A tryptophan in a helical stretch near the N-terminus is the most distinctive residue of this site, which also takes in strands and loops. The target is the alkyl hydroperoxide reductase subunit C/thiol specific antioxidant domain-containing protein of Mycobacteroides chelonae, and the binder is a 117-residue nanobody. Every structure and binding outcome here is computed rather than measured.

Target sequence: MAEPSVPWQLDFTARTLDGTPLAGASLYGKPAVLWFWAPQQPEAGQQAALLQAAAARNSDIAFVGIARTRPRPVTEFDGQHQMAFTQIVDPDAAIAMRFGITTRPAYVFITAHGQVTTAKKPLSQHDLRTHLERLAND

Starting nanobody: QVQLAESGGGLVQPGGSLRLSCSASGGSIFPAYMGWYRQAPGKQRELVASITDFIRIRTNYADSVKGRFTISRDNVEKRVYLEMNNLKPEDTAVYYCNAQLFLKHYWGQGTQVTVSS

This is the structural model for those sequences.
């Protein structure tokens, strides 16, 4: 059986909204959901609400928004939508490129052992729940 | 919560060597990203070296310590080491073990390294 390892896609540096740098490898070690989005997307509010509800019910899974923008538009969006899960900024799409993400919204699901899967579309509540159940049952 | 404890600091003459050790406990896993930072009086805390447990171990070093310092990790014992050779007075600082896990920084209490004749 192969040793668990951090996937190369996590070999990046991220910045939180307040500018704090964090290594992408810090996500390794429990299941994670990465949401690639931009504030001008018409479905952004609905997807944010779905993820916030899911994050509240799944404390054993890390939820992270990765916004294709500078920090201020995310802060303004958060003022209206009250997102309670971590947001990082990816204005140059450098993080998205590591996961092959060229359109938004998109989702990346990472198991606790580093297996990566991708959904390149908005998710219904049912589809999100299905992905989360697979992720939790690793 | 992961808890970090440093050891191995002390007083050493210029040109000397020290080995710092950091143990990680209290968390569900040994963090994949570990590092050493240092802070001299009146200066900001700066990265010295980092080590990430990819399929191949990835290390990074501050330019000021390349060739003199070596970071390593022991995943069985949950320890990270910093081998410091050819120490200079400029290396005098409190050295902190760092982990980044689930988008948060965790820090040890620090260990003093003093390089003086």
């Amino acid at each position: 059986m192969a040793e668990p390892s951090v996937p190369w896609q996590l070999d990046f540096t991220a910045r939180t909204l307040d500018g704090t740098p964090l290594a992408g490898a810090s996500l390794y070690g429990k299941p994670a959901v990465l949401w690639f989005w931009a504030p001008q997307q018409p479905e952004a509010g609905q997807q944010a609400a779905l993820l916030q509800a899911a994050a509240a019910r799944n404390s054993d899974i890390a939820f992270v928004g990765i916004a294709r923008t500078r920090p201020r538009p995310v802060t303004e969006f958060d003022g209206q939508h009250q997102m309670a899960f971590t947001q990082i900024v990816d204005p140059d799409a450098a993080i998205a490129m590591r996961f092959g993400i060229t359109t938004r919204p998109a989702y990346v699901f990472i198991t606790a052992h580093g297996q990566v899967t991708t959904a390149k579309k908005p998710l219904s509540q049912h589809d999100l729940r299905t992905h989360l159940e697979r992720l939790a049952n690793d | 919560q992961v808890q970090l404890a440093e050891s191995g600091g002390g007083l050493v003459q210029p040109g000397g060597s020290l080995r710092l050790s950091c143990s990680a406990s209290g968390g569900s896993i040994f963090p994949a990203y570990m590092g050493w930072y240092r802070q001299a009086p009146g200066k900001q805390r700066e990265l010295v070296a980092s080590i990430t447990d990819f399929i191949r171990i990835r290390t990074n070093y501050a330019d000021s310590v390349k060739g003199r310092f070596t970071i390593s990790r022991d995943n069985v014992e949950k320890r990270v080491y910093l081998e410091m050779n050819n120490l200079k007075p400029e290396d005098t600082a409190v050295y902190y073990c760092n982990a980044q896990l689930f988008l948060k920084h965790y820090w040890g209490q620090g260990t003093q390294v003093t390089v003086s004749s």

Numbering is sequential along each chain and follows no antibody scheme. The starting nanobody, which is the first lead, meets the target with all three binding loops, CDR1 to CDR3.

## Round 1

Does F54Y+R58Y in CDR2 improve binding, or is it a liability?

Prediction: It's a liability, and the lead stands. In the lead, F54 lies against target V6, P7, L10, D11 and A25, while R58 forms a salt bridge with target D11. The variant adds a hydroxyl and removes that charge, but it cannot be placed reliably, so contacts do not reveal the cause.

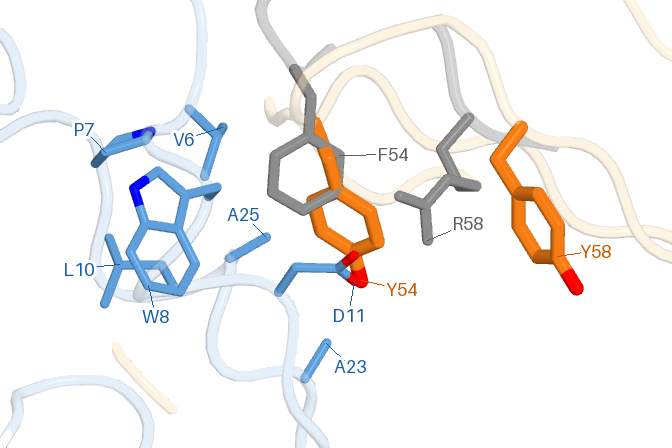
F54Y+R58Y near target V6, W8 and D11, with old side chains gray, new ones orange and target residues blue. Only one of the repeated predictions is pictured each time, with dashes for its possible hydrogen bonds; the description keeps to bonds found in a majority of the models.

## Round 2

Does I55R+Q100E strengthen the nanobody's hold on the target?

Prediction: No, binding is expected to be much weaker. I55 in CDR2 only grazes target V6, whereas Q100 in CDR3 contacts target L22 and S26 and hydrogen-bonds to the A23 backbone. The variant finds no convincing position. Glutamate lacks glutamine's hydrogen-bond donor, which may matter, though either new charge could be responsible.

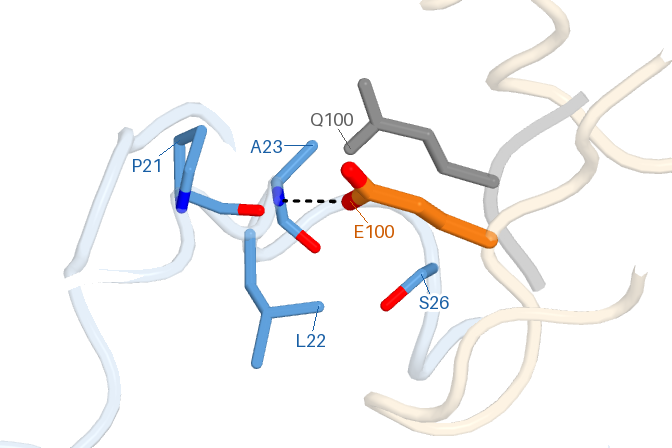
Q100E beside target L22, A23 and S26.

## Round 3

Is D53G+I57V in CDR2 harmful or helpful?

Prediction: Helpful, apparently, and the variant becomes the current lead. Neither original residue touches the target steadily. G53 now brushes target V6, V57 stays clear, and binder F54 loses target L10 and D11. These contacts do not explain the gain; perhaps the loop settles more comfortably with the smaller residues.

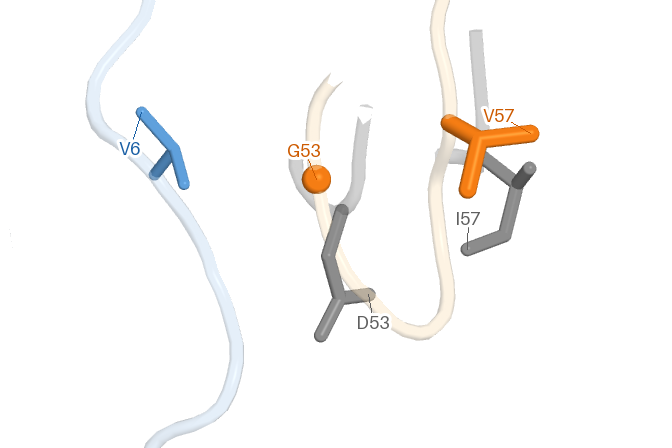
D53G+I57V with target V6.

## Round 4

How should A32I+Y33R in CDR1 rank against the current lead?

Prediction: Far below it. Binder A32 rests on target Y28, and binder Y33 on target A23. With both replaced, no dependable binding mode emerges. Isoleucine may crowd a space that suits alanine, or arginine may be a poor substitute for the ring.

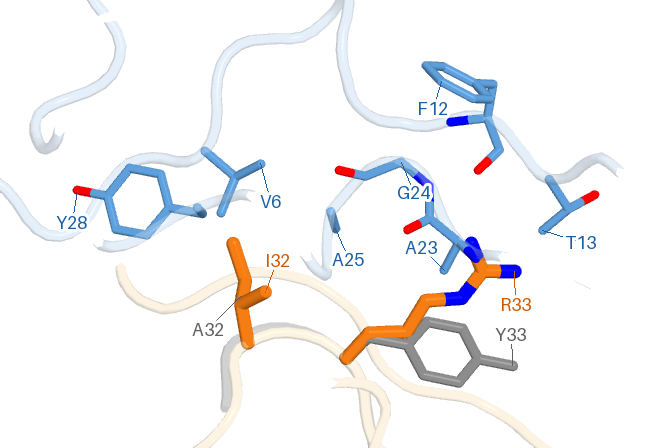
A32I+Y33R laid onto the earlier design's pose, near target A23 and Y28.

## Round 5

Is binding gained or reduced with L101I+F102W in CDR3?

Prediction: Reduced in the model, so the pair is dropped. L101 skims target S26 and Y28, and I101 only S26. W102 keeps F102's backbone hydrogen bond to target S26 and its contact with K30, but trades G29 for D60 and I61. Elsewhere, binder Q100 gains target L22 and binder F54 loses target V6, suggesting that the pair shifts how the nanobody sits.

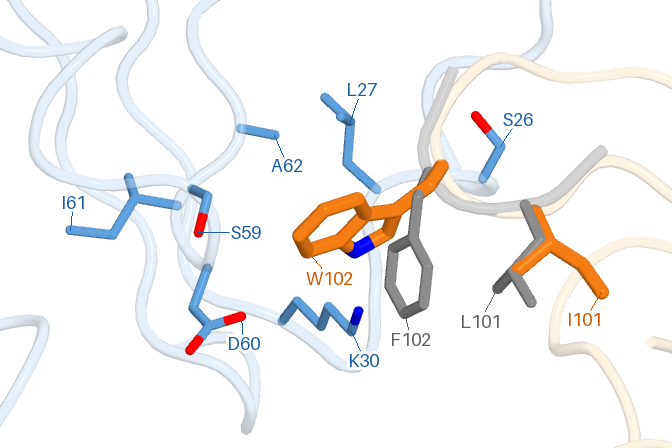
L101I+F102W near target S26, K30, D60 and I61.

## Round 6

Does Y33N+F54Y improve binding, or is it a liability?

Prediction: It's a serious liability. The lead's Y33 covers target A23, and its F54 now lies on target P4, V6 and Y28. The variant has no trustworthy placement. Losing the ring at binder position 33 is a plausible cause, though this round cannot separate the substitutions.

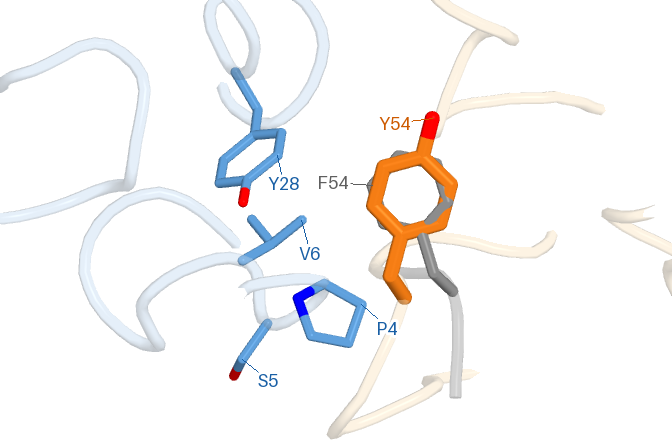
F54Y overlaid on the earlier design's pose, beside target P4, V6 and Y28.

## Round 7

Does F54L+F102L tighten the binder's grip?

Prediction: No, modelled binding weakens sharply. F54 in CDR2 meets target P4, V6 and Y28, while F102 in CDR3 lies over target G29 and K30. The variant does not dock convincingly. Leucine is also hydrophobic, so a ring's size or flatness may matter at one or both positions.

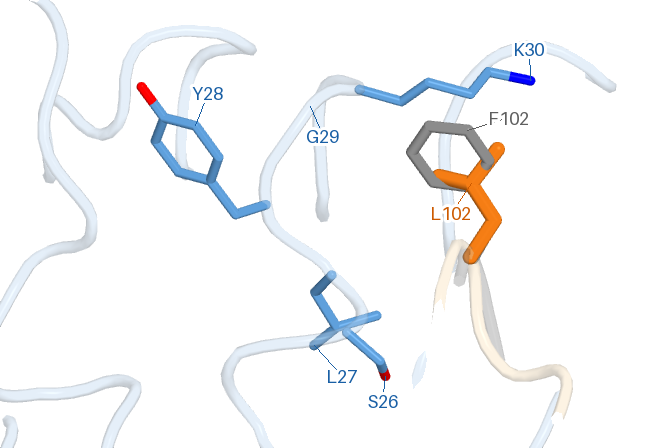
F102L beside target S26, G29 and K30.

## Round 8

Is L101E in CDR3 harmful or helpful?

Prediction: Very harmful, apparently. L101 makes only glancing contact with target S26 and Y28, yet replacing it leaves no reliable complex. Such light contacts hardly explain the loss. A negative charge may unsettle the loop or be costly to bury.

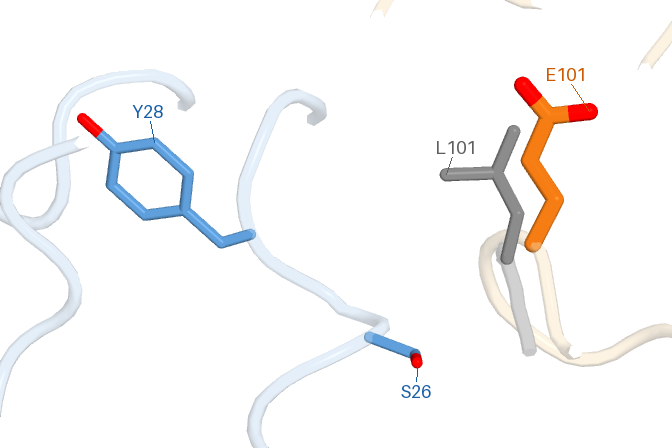
L101E with target S26 and Y28.

## Round 9

Where should R58Y alone rank against the current lead?

Prediction: Above it, and the substitution is carried forward. This CDR2 position gives up its salt bridge but still touches target D11, and it now reaches target W8. Binder L103 also gains a backbone hydrogen bond to target S26. Aromatic packing seems to repay the lost charge pair, at least in this version of the loop.

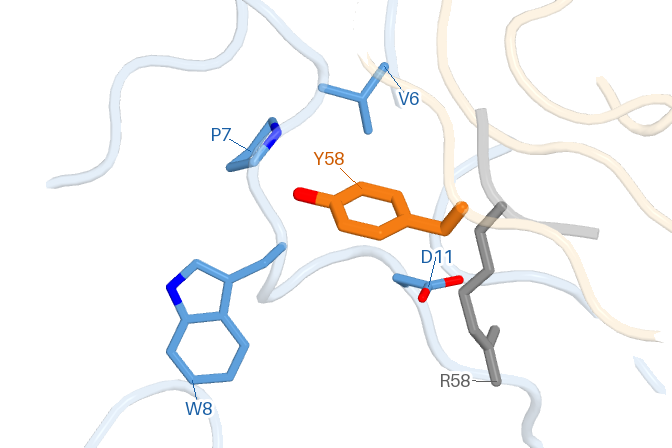
R58Y beside target W8 and D11.

## Round 10

Is binding gained or reduced with Y33R in CDR1?

Prediction: Greatly reduced, as computed. Y33 leans on target A23, and the arginine variant finds no clear seat. This half of the round 4 pair is therefore damaging by itself, probably because a small nonpolar patch suits a ring better than a flexible, charged chain.

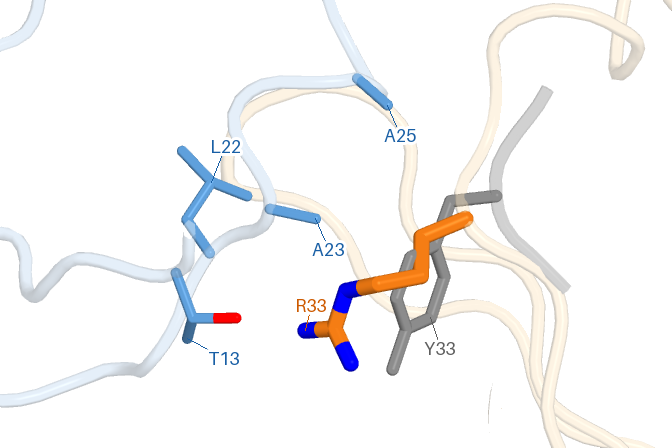
Y33R superimposed on the earlier design's pose, near target L22, A23 and A25.

## Round 11

Is A32G+F102N an improvement or a liability?

Prediction: It's a major liability. A32 in CDR1 loses the methyl group that meets target Y28, and F102 in CDR3 loses the ring over target G29 and K30. The variant's placement is uncertain. Both substitutions remove nonpolar surface, and either could account for the result.

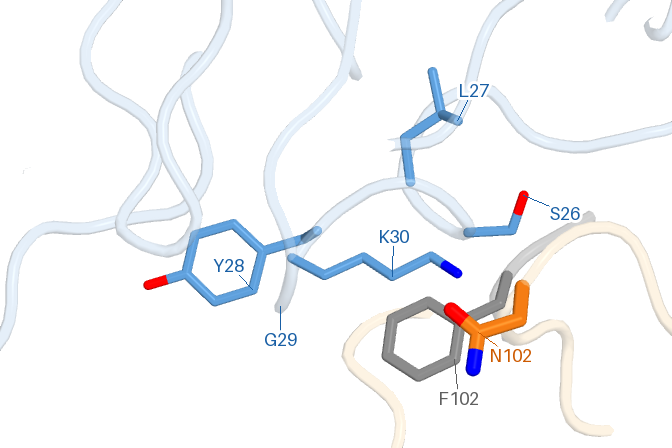
F102N laid onto the earlier design's pose, by target S26, G29 and K30.

## Round 12

Does Q100Y+L103S in CDR3 strengthen the hold on the target?

Prediction: No, expected binding falls steeply. Q100 hydrogen-bonds to the backbone of target A23, and L103 nestles among target L22, L27 and V64. No credible arrangement emerges for the variant. Serine would probably leave that hydrophobic patch unfilled, and tyrosine may be unable to reproduce glutamine's bond.

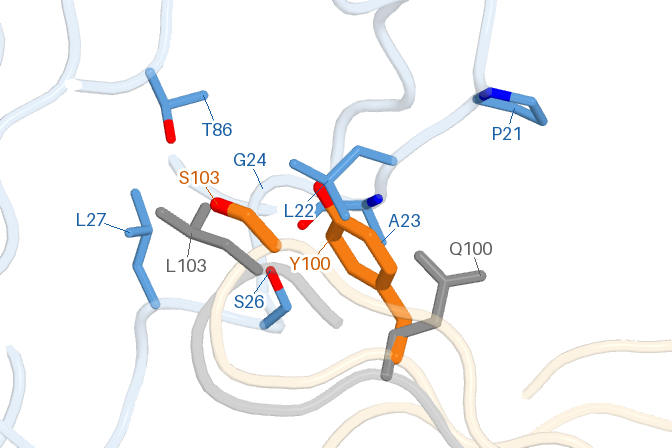
Q100Y+L103S overlaid on the earlier design's pose, near target L22, A23, S26 and L27.

## Round 13

Is Y58F+F102R harmful or helpful?

Prediction: Decidedly harmful, it appears. F58 in CDR2 retains tyrosine's contacts with target W8 and D11. R102 in CDR3 keeps the backbone bond to target S26, but loses G29 and brings a positive charge against K30. Repulsion is a likely contributor, although the missing hydroxyl at binder position 58 may also count.

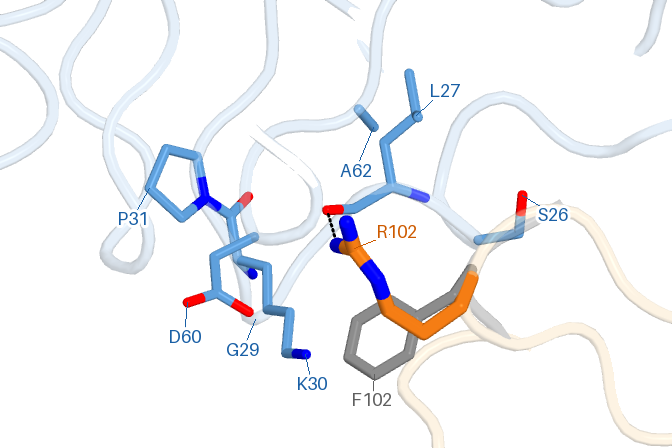
F102R near target S26, G29 and K30.

## Round 14

How should F54Y+I55K in CDR2 rank against the current lead?

Prediction: Above it, so this variant takes over. In the outgoing lead, F54 touches target V6 and Y28, and I55 has no steady partner. Y54 adds target P4, and K55 rests against target E3, where opposite charges may help. Neither can take sole credit. Both substitutions from round 1 are now in the lead, suggesting that their effect depends on the surrounding loop.

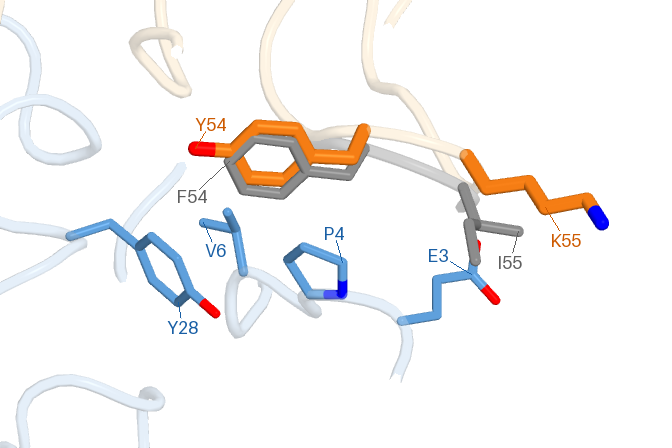
F54Y+I55K with target E3, P4, V6 and Y28.

## Round 15

Is binding gained or reduced with Y54K+F102Y?

Prediction: Heavily reduced in the model. K54 in CDR2 loses tyrosine's contacts with target P4, V6 and Y28, while Y102 in CDR3 preserves those of phenylalanine. Binder T52 picks up target V6 and A25, and binder Y58 hydrogen-bonds to the backbone of target W8, without making up the difference. The lost ring is the likelier cause, though it is not tested alone.

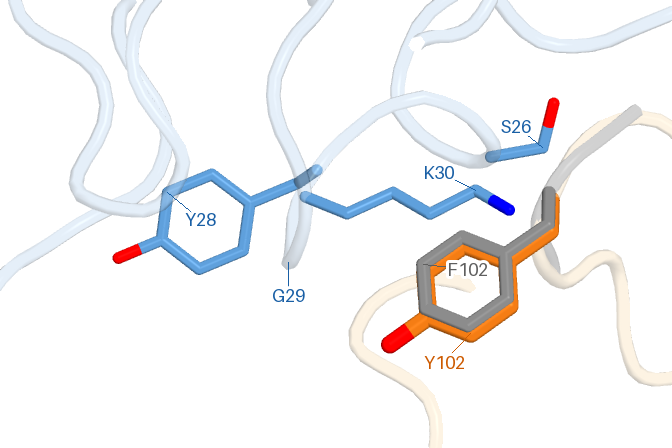
F102Y beside target S26, G29 and K30.

## Round 16

Does Y54L+Y58F in CDR2 improve binding, or is it a liability?

Prediction: It's a large liability, and the lead is unchanged. L54 keeps target Y28 but loses P4 and V6, while F58 keeps target D11 but loses W8. Together they appear to loosen the loop's hold on the target's N-terminal segment.

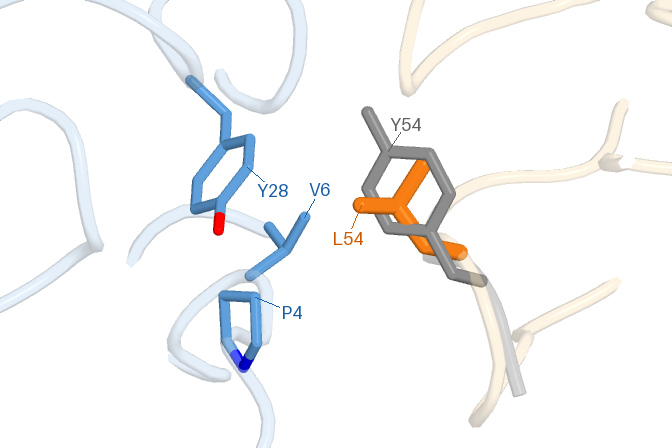
Y54L with target P4, V6 and Y28.

## Which design ranks highest?

The round 14 design does, carrying D53G+F54Y+I55K+I57V+R58Y, all in CDR2. It is predicted to bind far better than the starting nanobody, and its interface is modelled with moderate confidence.

Final nanobody: QVQLAESGGGLVQPGGSLRLSCSASGGSIFPAYMGWYRQAPGKQRELVASITGYKRVYTNYADSVKGRFTISRDNVEKRVYLEMNNLKPEDTAVYYCNAQLFLKHYWGQGTQVTVSS

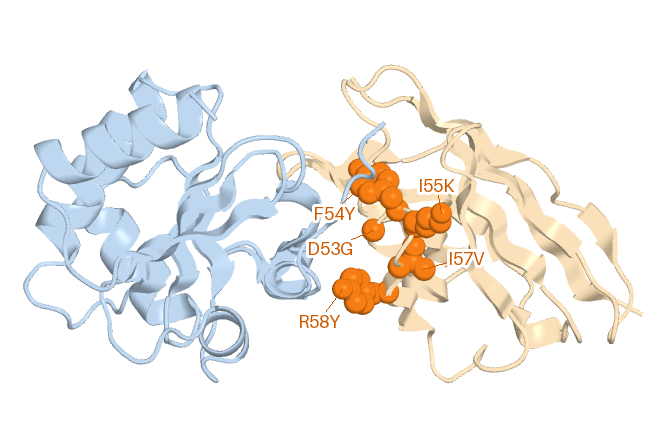
The whole final complex, with the target pale blue, the binder pale orange and side chains that differ from the start as orange spheres.

## What does this target want from a binder?

In CDR2, the predictions favor Y54 across target P4, V6 and Y28, Y58 against target W8 and D11, and K55 beside target E3. These succeed in a loop carrying G53 and V57, whereas the two tyrosines together fare poorly in the starting loop.

Elsewhere they favor keeping the original residues. CDR1 offers small A32 to target Y28 and aromatic Y33 to target A23. In CDR3, polar Q100 and H105 hydrogen-bond to the target backbone at A23 and P21. Aromatic F102 covers target G29 and K30 while its backbone bonds to S26, and hydrophobic L103 sits among target L22, L27 and V64.

The predictions most clearly disfavor arginine at binder position 33 and glutamate at 101, each tested alone. Evidence from paired substitutions is less certain, but it argues against removing the rings at 54 or 102, dropping the hydroxyl at 58, resizing 32, replacing Q100, making 103 small and polar, or putting a bulkier ring or a positive charge beside target K30.